# Editing a nanobody against a bacterial DM2 domain-containing protein

The starting design was a nanobody that sat against a largely helical surface of its target, a bacterial DM2 domain-containing protein. All structures and outcomes here were computed, and none was checked by experiment.

Target sequence: MATKKKTAGRKKSAKKTAKRPAARKKAAKKATKKSSGKKRAPNPAFMRPLQPSAKLAAVIGNSPMPRTQVISKLWAYIKRNGLQDAKNRRAINADEKLRPLFNNRSQVTMFDLAKIANQNLS

Starting nanobody, numbered sequentially rather than by an antibody scheme: QVQLVESGGGLVQAGDSLRVSCAGSGFTFSRYILGWFRQAPGKEREFVASIDSRGSTDYADSVRGRFTISRDNAESMMYLQMNSLKPEDTAVYYCAALDNRRDSSGNHVLEVYWGQGTQVTVSS

The binder's Ile33, Phe37, Ala96, Leu98 and Val112 gathered around target Phe111. Its Leu110, in CDR3, lay against target Ile71, Leu113 and Ala114, while its His108 rested on target Trp75. Salt bridges joined binder Asp52 to target Arg90 and binder Glu111 to target Arg67.

Each variant was built on and compared with the best design so far, called the reference. All edits were in the binder.

## 1. Position 96

With glutamine in place of Ala96, predicted affinity decreased sharply. The alanine had packed against target Phe111, and the variant could not be placed reliably. A longer, polar side chain probably did not fit beside that ring.

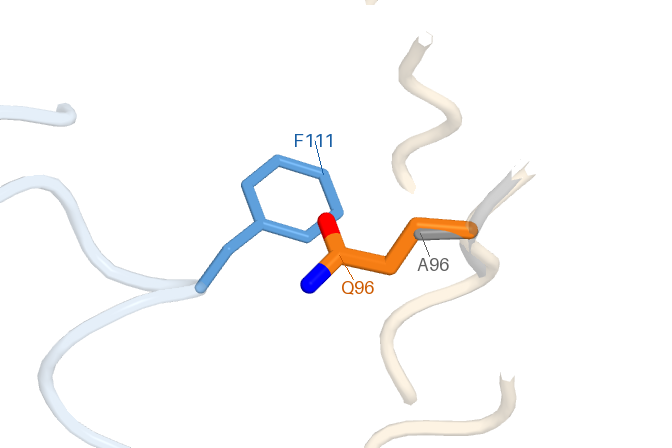
Glutamine in place of Ala96, overlaid on the earlier pose near target Phe111, with the old side chain gray, the new one orange and target residues blue. Only one of the repeated predictions is pictured each time, with dashes for its possible hydrogen bonds; the text goes by what most predictions agree on, which may be fewer bonds.

## 2. Position 54

Valine in place of Arg54 ranked about level with the reference. Neither residue made lasting contact with the target, which may explain the indifference. The pose moved and binder Asn100 met target Met110, but the starting design remained the reference.

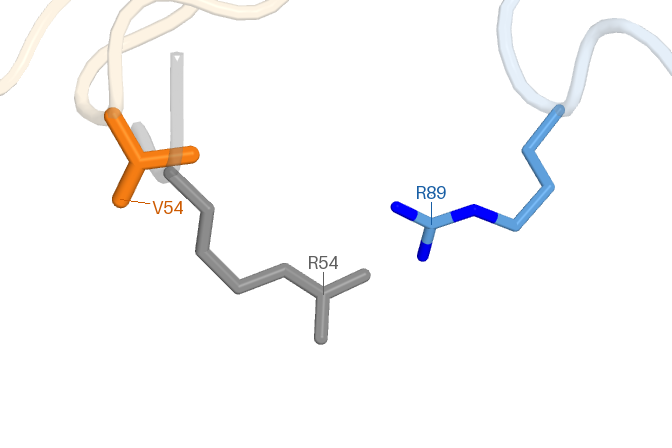
Valine in place of Arg54, with target Arg89.

## 3. Positions 32, 57 and 112

This variant had phenylalanine in place of Tyr32, asparagine in place of Thr57 and leucine in place of Val112, and it ranked better. Position 32 stayed off the interface, and position 57 still only grazed target Arg90. Leucine kept valine's contacts with target Phe111 and Ala114 and also reached Lys115. That reach may have helped, although no edit was isolated here. All three were carried forward.

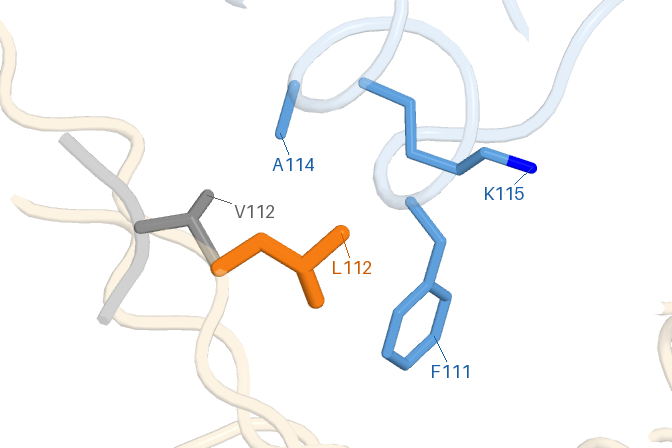
Leucine in place of Val112, with target Phe111, Ala114 and Lys115.

## 4. Positions 109, 111 and 112

Isoleucine in place of Val109, with glutamines in place of Glu111 and Leu112, decreased predicted affinity. The isoleucine merely brushed target Arg67 and Ile71. Neutral Gln111 gave up the salt bridge to target Arg67, and Gln112 no longer packed on target Phe111. Binder Ser50 also left that ring, and binder His108 lost its hydrogen bond to target Trp75. Weaker charge pairing and poorer nonpolar cover were both plausible causes.

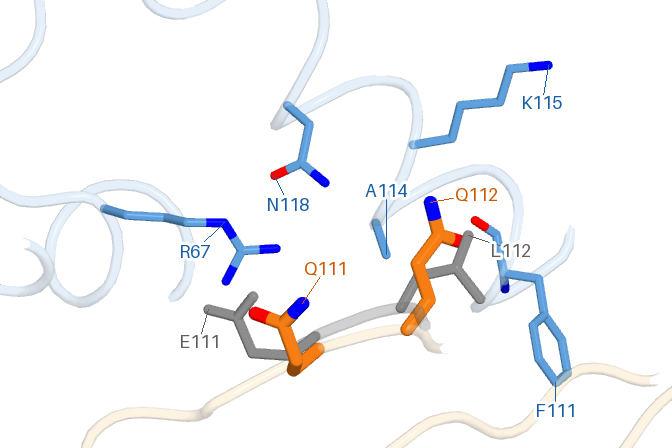
Glutamines in place of Leu112 and Glu111, with target Arg67, Phe111, Ala114, Lys115 and Asn118.

## 5. Positions 57 and 108

Threonine in place of Asn57 and arginine in place of His108 left predicted affinity essentially unchanged. Position 57 lost its faint touch on target Arg90. Arginine still lay against target Trp75, but without histidine's hydrogen bond or its contact with Ile71.

In the shifted pose, binder Glu111 lost its salt bridge, while binder Arg45 gained a backbone hydrogen bond with target Lys115 and binder Leu110 reached Trp75. Gains and losses may have cancelled, and neither edit was kept.

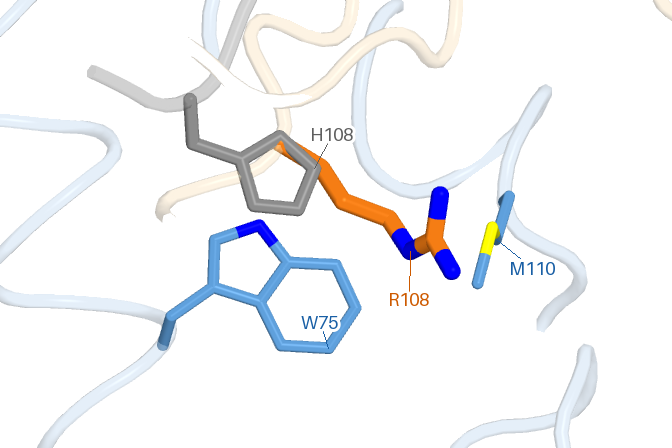
Arginine in place of His108, with the old binder overlaid on the new pose beside target Trp75 and Met110.

## 6. Positions 34, 100 and 112

Aspartate in place of Leu34, with tyrosines in place of Asn100 and Leu112, ranked far worse. No dependable pose emerged. Leu34 and Asn100 had only skimmed the target, whereas Leu112 had packed on its Phe111, Ala114 and Lys115. Tyrosine may have crowded that spot, or aspartate may have disturbed the fold, since position 34 usually faces a nanobody's core.

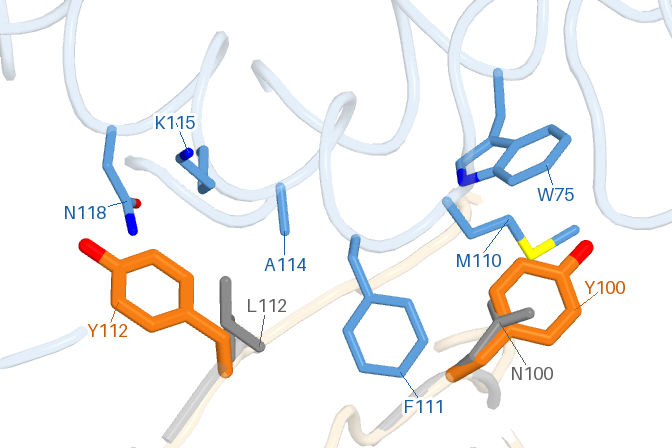
Tyrosines in place of Leu112 and Asn100, overlaid on the earlier pose near target Trp75, Met110, Phe111, Ala114 and Lys115.

## 7. Position 107

Predicted affinity decreased with leucine in place of Asn107. Leucine packed on target Ser72, which asparagine had hardly reached. However, binder His108 lost its hydrogen bond to target Trp75, and binder Leu112 parted from target Lys115. The new contact apparently came at the expense of the rest of the loop.

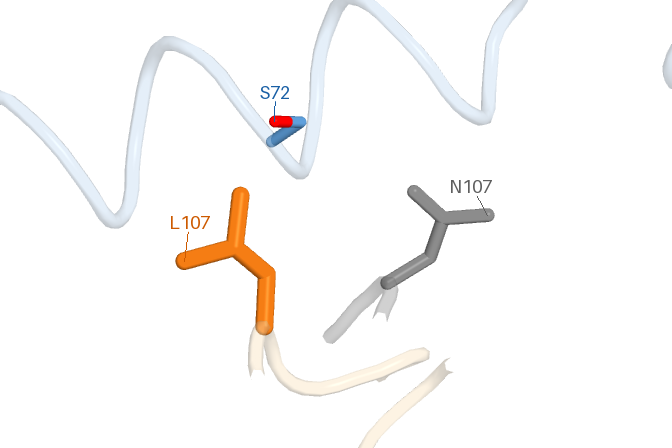
Leucine in place of Asn107, with target Ser72.

## 8. Positions 28, 58 and 108

Isoleucine in place of Thr28, glutamate in place of Asp58 and tyrosine in place of His108 together increased predicted affinity. Position 28 stayed clear of the target. Asp58 had only grazed target Asn88 and Arg90, but in a shifted pose the longer glutamate hydrogen-bonded to the former and formed a salt bridge with the latter. Tyrosine kept the packing on target Trp75, though not histidine's hydrogen bond or Ile71 contact.

Glutamate's reach offered a plausible explanation, but the credit could not be divided. This variant became the reference.

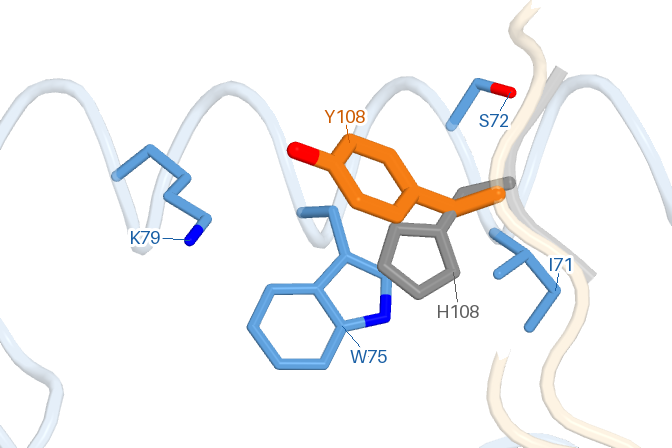
Tyrosine in place of His108, with target Ile71, Ser72, Trp75 and Lys79.

## 9. Position 112

Valine in place of Leu112, restoring the original residue, ranked better and was carried forward. By now leucine packed only on target Phe111 and Ala114, and valine did the same. The pose shifted, bringing binder Phe47 onto target Thr109 and binder Asn107 onto target Thr68, while binder Glu58 traded its hydrogen bond to Asn88 for packing.

The smaller side chain may have let the binder settle better in this background. The result also cautioned against crediting leucine for the gain in variant 3.

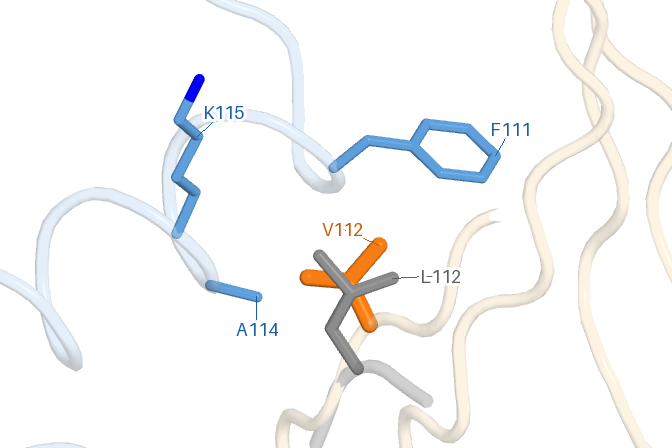
Valine in place of Leu112, with target Phe111, Ala114 and Lys115.

## 10. Positions 33, 35 and 107

A large decrease in predicted affinity followed from serine in place of Ile33, leucine in place of Gly35 and glutamine in place of Asn107. Ile33 had packed on target Arg90 and Phe111, Gly35 had lain just beside Phe111, and Asn107 had rested on target Thr68. The variant found no convincing pose, perhaps because serine removed nonpolar surface while leucine took up room the target's ring needed.

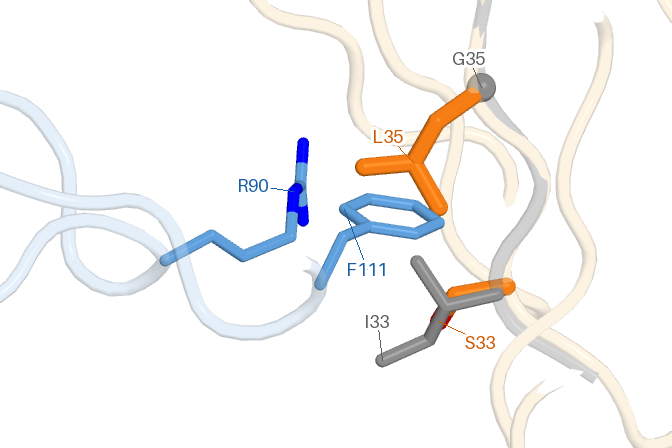
Serine in place of Ile33 and leucine in place of Gly35, overlaid on the earlier pose near target Arg90 and Phe111.

## 11. Positions 35, 56 and 100

Lysine in place of Gly35, aspartate in place of Ser56 and lysine in place of Asn100 ranked much worse. The pose became uncertain. Ser56 had made a backbone hydrogen bond with target Arg90, and Asn100 had lightly touched target Trp75 and Met110. Crowding of target Phe111 by a large residue at 35 was again a possibility, as was repulsion between the lysines and this basic surface.

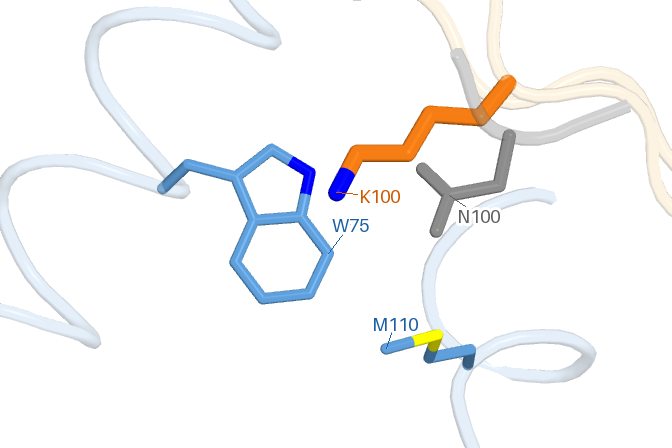
Lysine in place of Asn100, overlaid on the earlier pose near target Trp75 and Met110.

## 12. Positions 58, 108 and 112

With glutamine in place of Glu58 and methionines in place of Tyr108 and Val112, predicted affinity decreased steeply. No trustworthy pose remained. Glu58 had packed on target Asn88, Tyr108 on target Ile71, Ser72 and Trp75, and Val112 on target Phe111 and Ala114. Removing a negative charge, losing a flat ring or lengthening residue 112 could each have contributed.

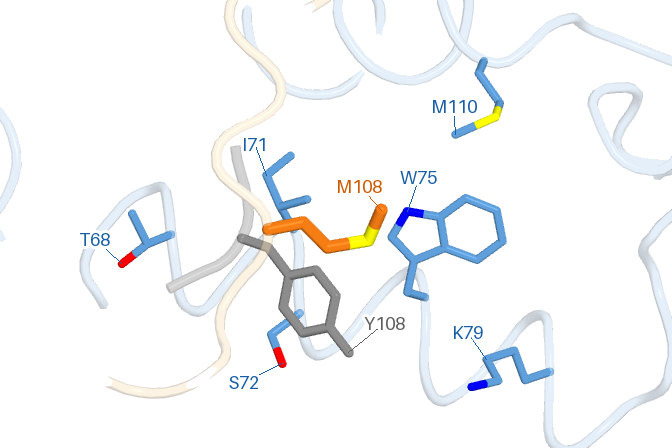
Methionine in place of Tyr108, with target Thr68, Ile71, Ser72, Trp75, Lys79 and Met110.

## 13. Positions 52 and 100

Serine in place of Asp52 and aspartate in place of Asn100 increased predicted affinity, and both were kept. Serine gave up the salt bridge to target Arg90, and Asp100 made no steady contact where asparagine had brushed target Trp75 and Met110, so local contacts did not explain the gain.

The pose moved, and binder Ser50 and Ser56 lost their hydrogen bonds to Arg90. In exchange, binder Glu58 again hydrogen-bonded to target Asn88, and binder Asn107 packed on Trp75 and hydrogen-bonded to target Lys79. The benefit may have come from this reseating.

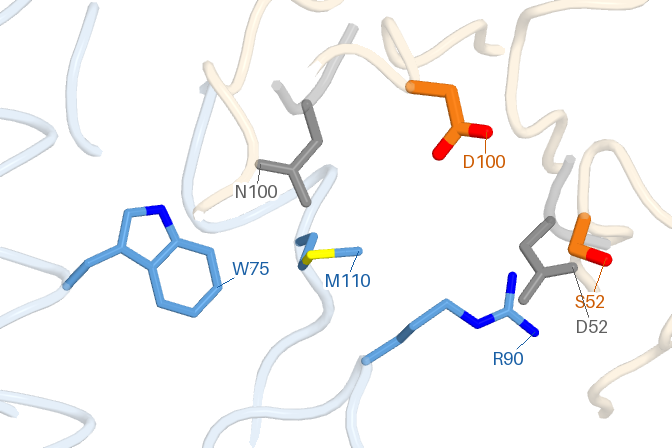
Serine in place of Asp52 and aspartate in place of Asn100, with target Trp75, Arg90 and Met110.

## 14. Position 105

Arginine in place of Ser105 made no real difference to the ranking and was not kept. Serine had scarcely touched target Lys79, and arginine held no contact, suggesting that its charge stayed out of the way.

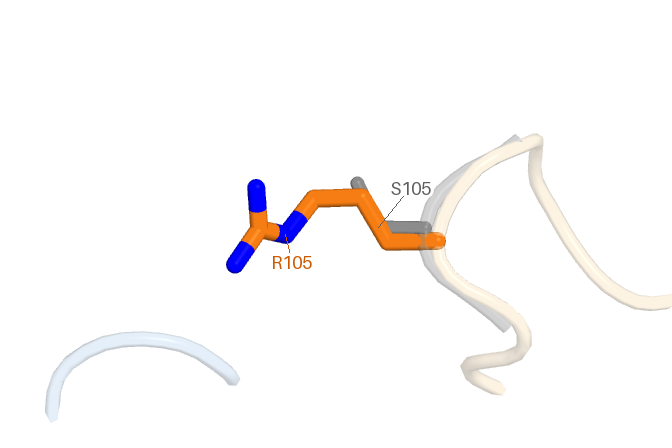
Arginine in place of Ser105, with no target residue close enough to draw.

## 15. Position 110

Asparagine in place of Leu110 ranked far worse. Leucine had nestled among target Ile71, Trp75, Met110, Leu113 and Ala114, with a backbone hydrogen bond to Arg67. This edit alone left no reliable pose, probably because a polar amide was a poor substitute for leucine in that hydrophobic pocket.

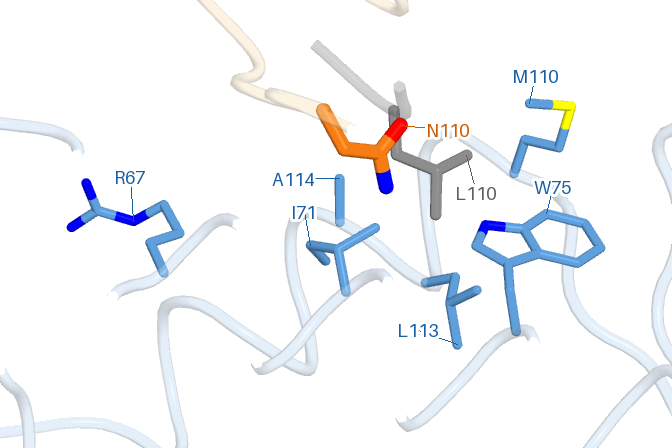
Asparagine in place of Leu110, with target Arg67, Ile71, Trp75, Met110, Leu113 and Ala114.

## 16. Positions 34, 108 and 110

Predicted affinity decreased greatly with isoleucine in place of Leu34, glycine in place of Tyr108 and valine in place of Leu110. Again the binder could not be placed with confidence. Leu34 had only skimmed target Phe111, but Tyr108 had covered target Trp75 and Met110 beside the pocket holding Leu110. Glycine removed that cover and valine may have been too short for the pocket, though their effects were not separated.

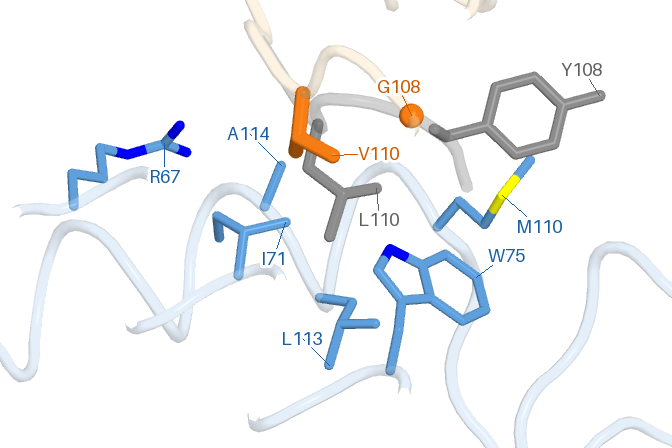
Valine in place of Leu110 and glycine in place of Tyr108, overlaid on the earlier pose near target Arg67, Ile71, Trp75, Met110, Leu113 and Ala114.

## What the predictions favor

Variant 13 was the best design overall, ranking far better than the start with a confidently predicted interface. It differed from the start by Ile28, Phe32, Ser52, Asn57, Glu58, Asp100 and Tyr108.

Final nanobody: QVQLVESGGGLVQAGDSLRVSCAGSGFIFSRFILGWFRQAPGKEREFVASISSRGSNEYADSVRGRFTISRDNAESMMYLQMNSLKPEDTAVYYCAALDDRRDSSGNYVLEVYWGQGTQVTVSS

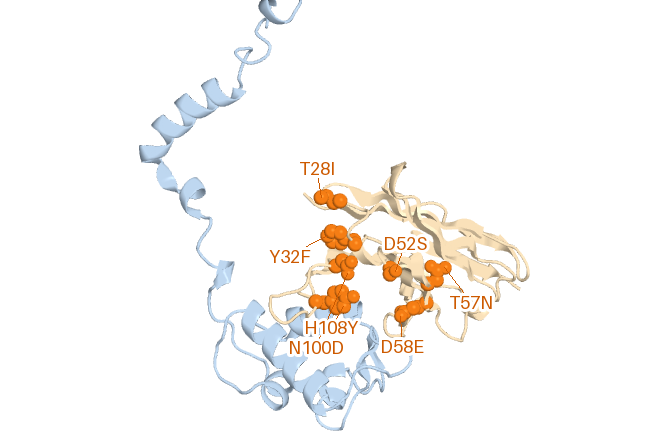
The whole final complex, with the target pale blue, the binder pale orange and side chains that differ from the start as orange spheres.

The predictions favor a close, mostly nonpolar fit around target Phe111, supplied by binder Ile33, Phe37, Leu98 and Trp114, with small Ala96 and compact Val112. They also favor leucine at binder position 110, in the pocket beside target Ile71 and Leu113. Target Trp75 suits a broad side chain at binder position 108, where histidine, arginine and tyrosine all packed against it.

Around the rim, the favored arrangement pairs binder Glu58 and Glu111 with target Arg90 and Arg67, and binder Asn107 with target Lys79. Individual salt bridges seemed negotiable, since variants 5 and 13 each lost one without ranking worse.

The clearest edits to avoid are a long polar residue at binder position 96, a polar one at 110 and leucine at 107. On weaker evidence from combined edits, the predictions also discourage enlarging Gly35, removing the side chain at 108, or putting anything polar or larger than leucine at 112.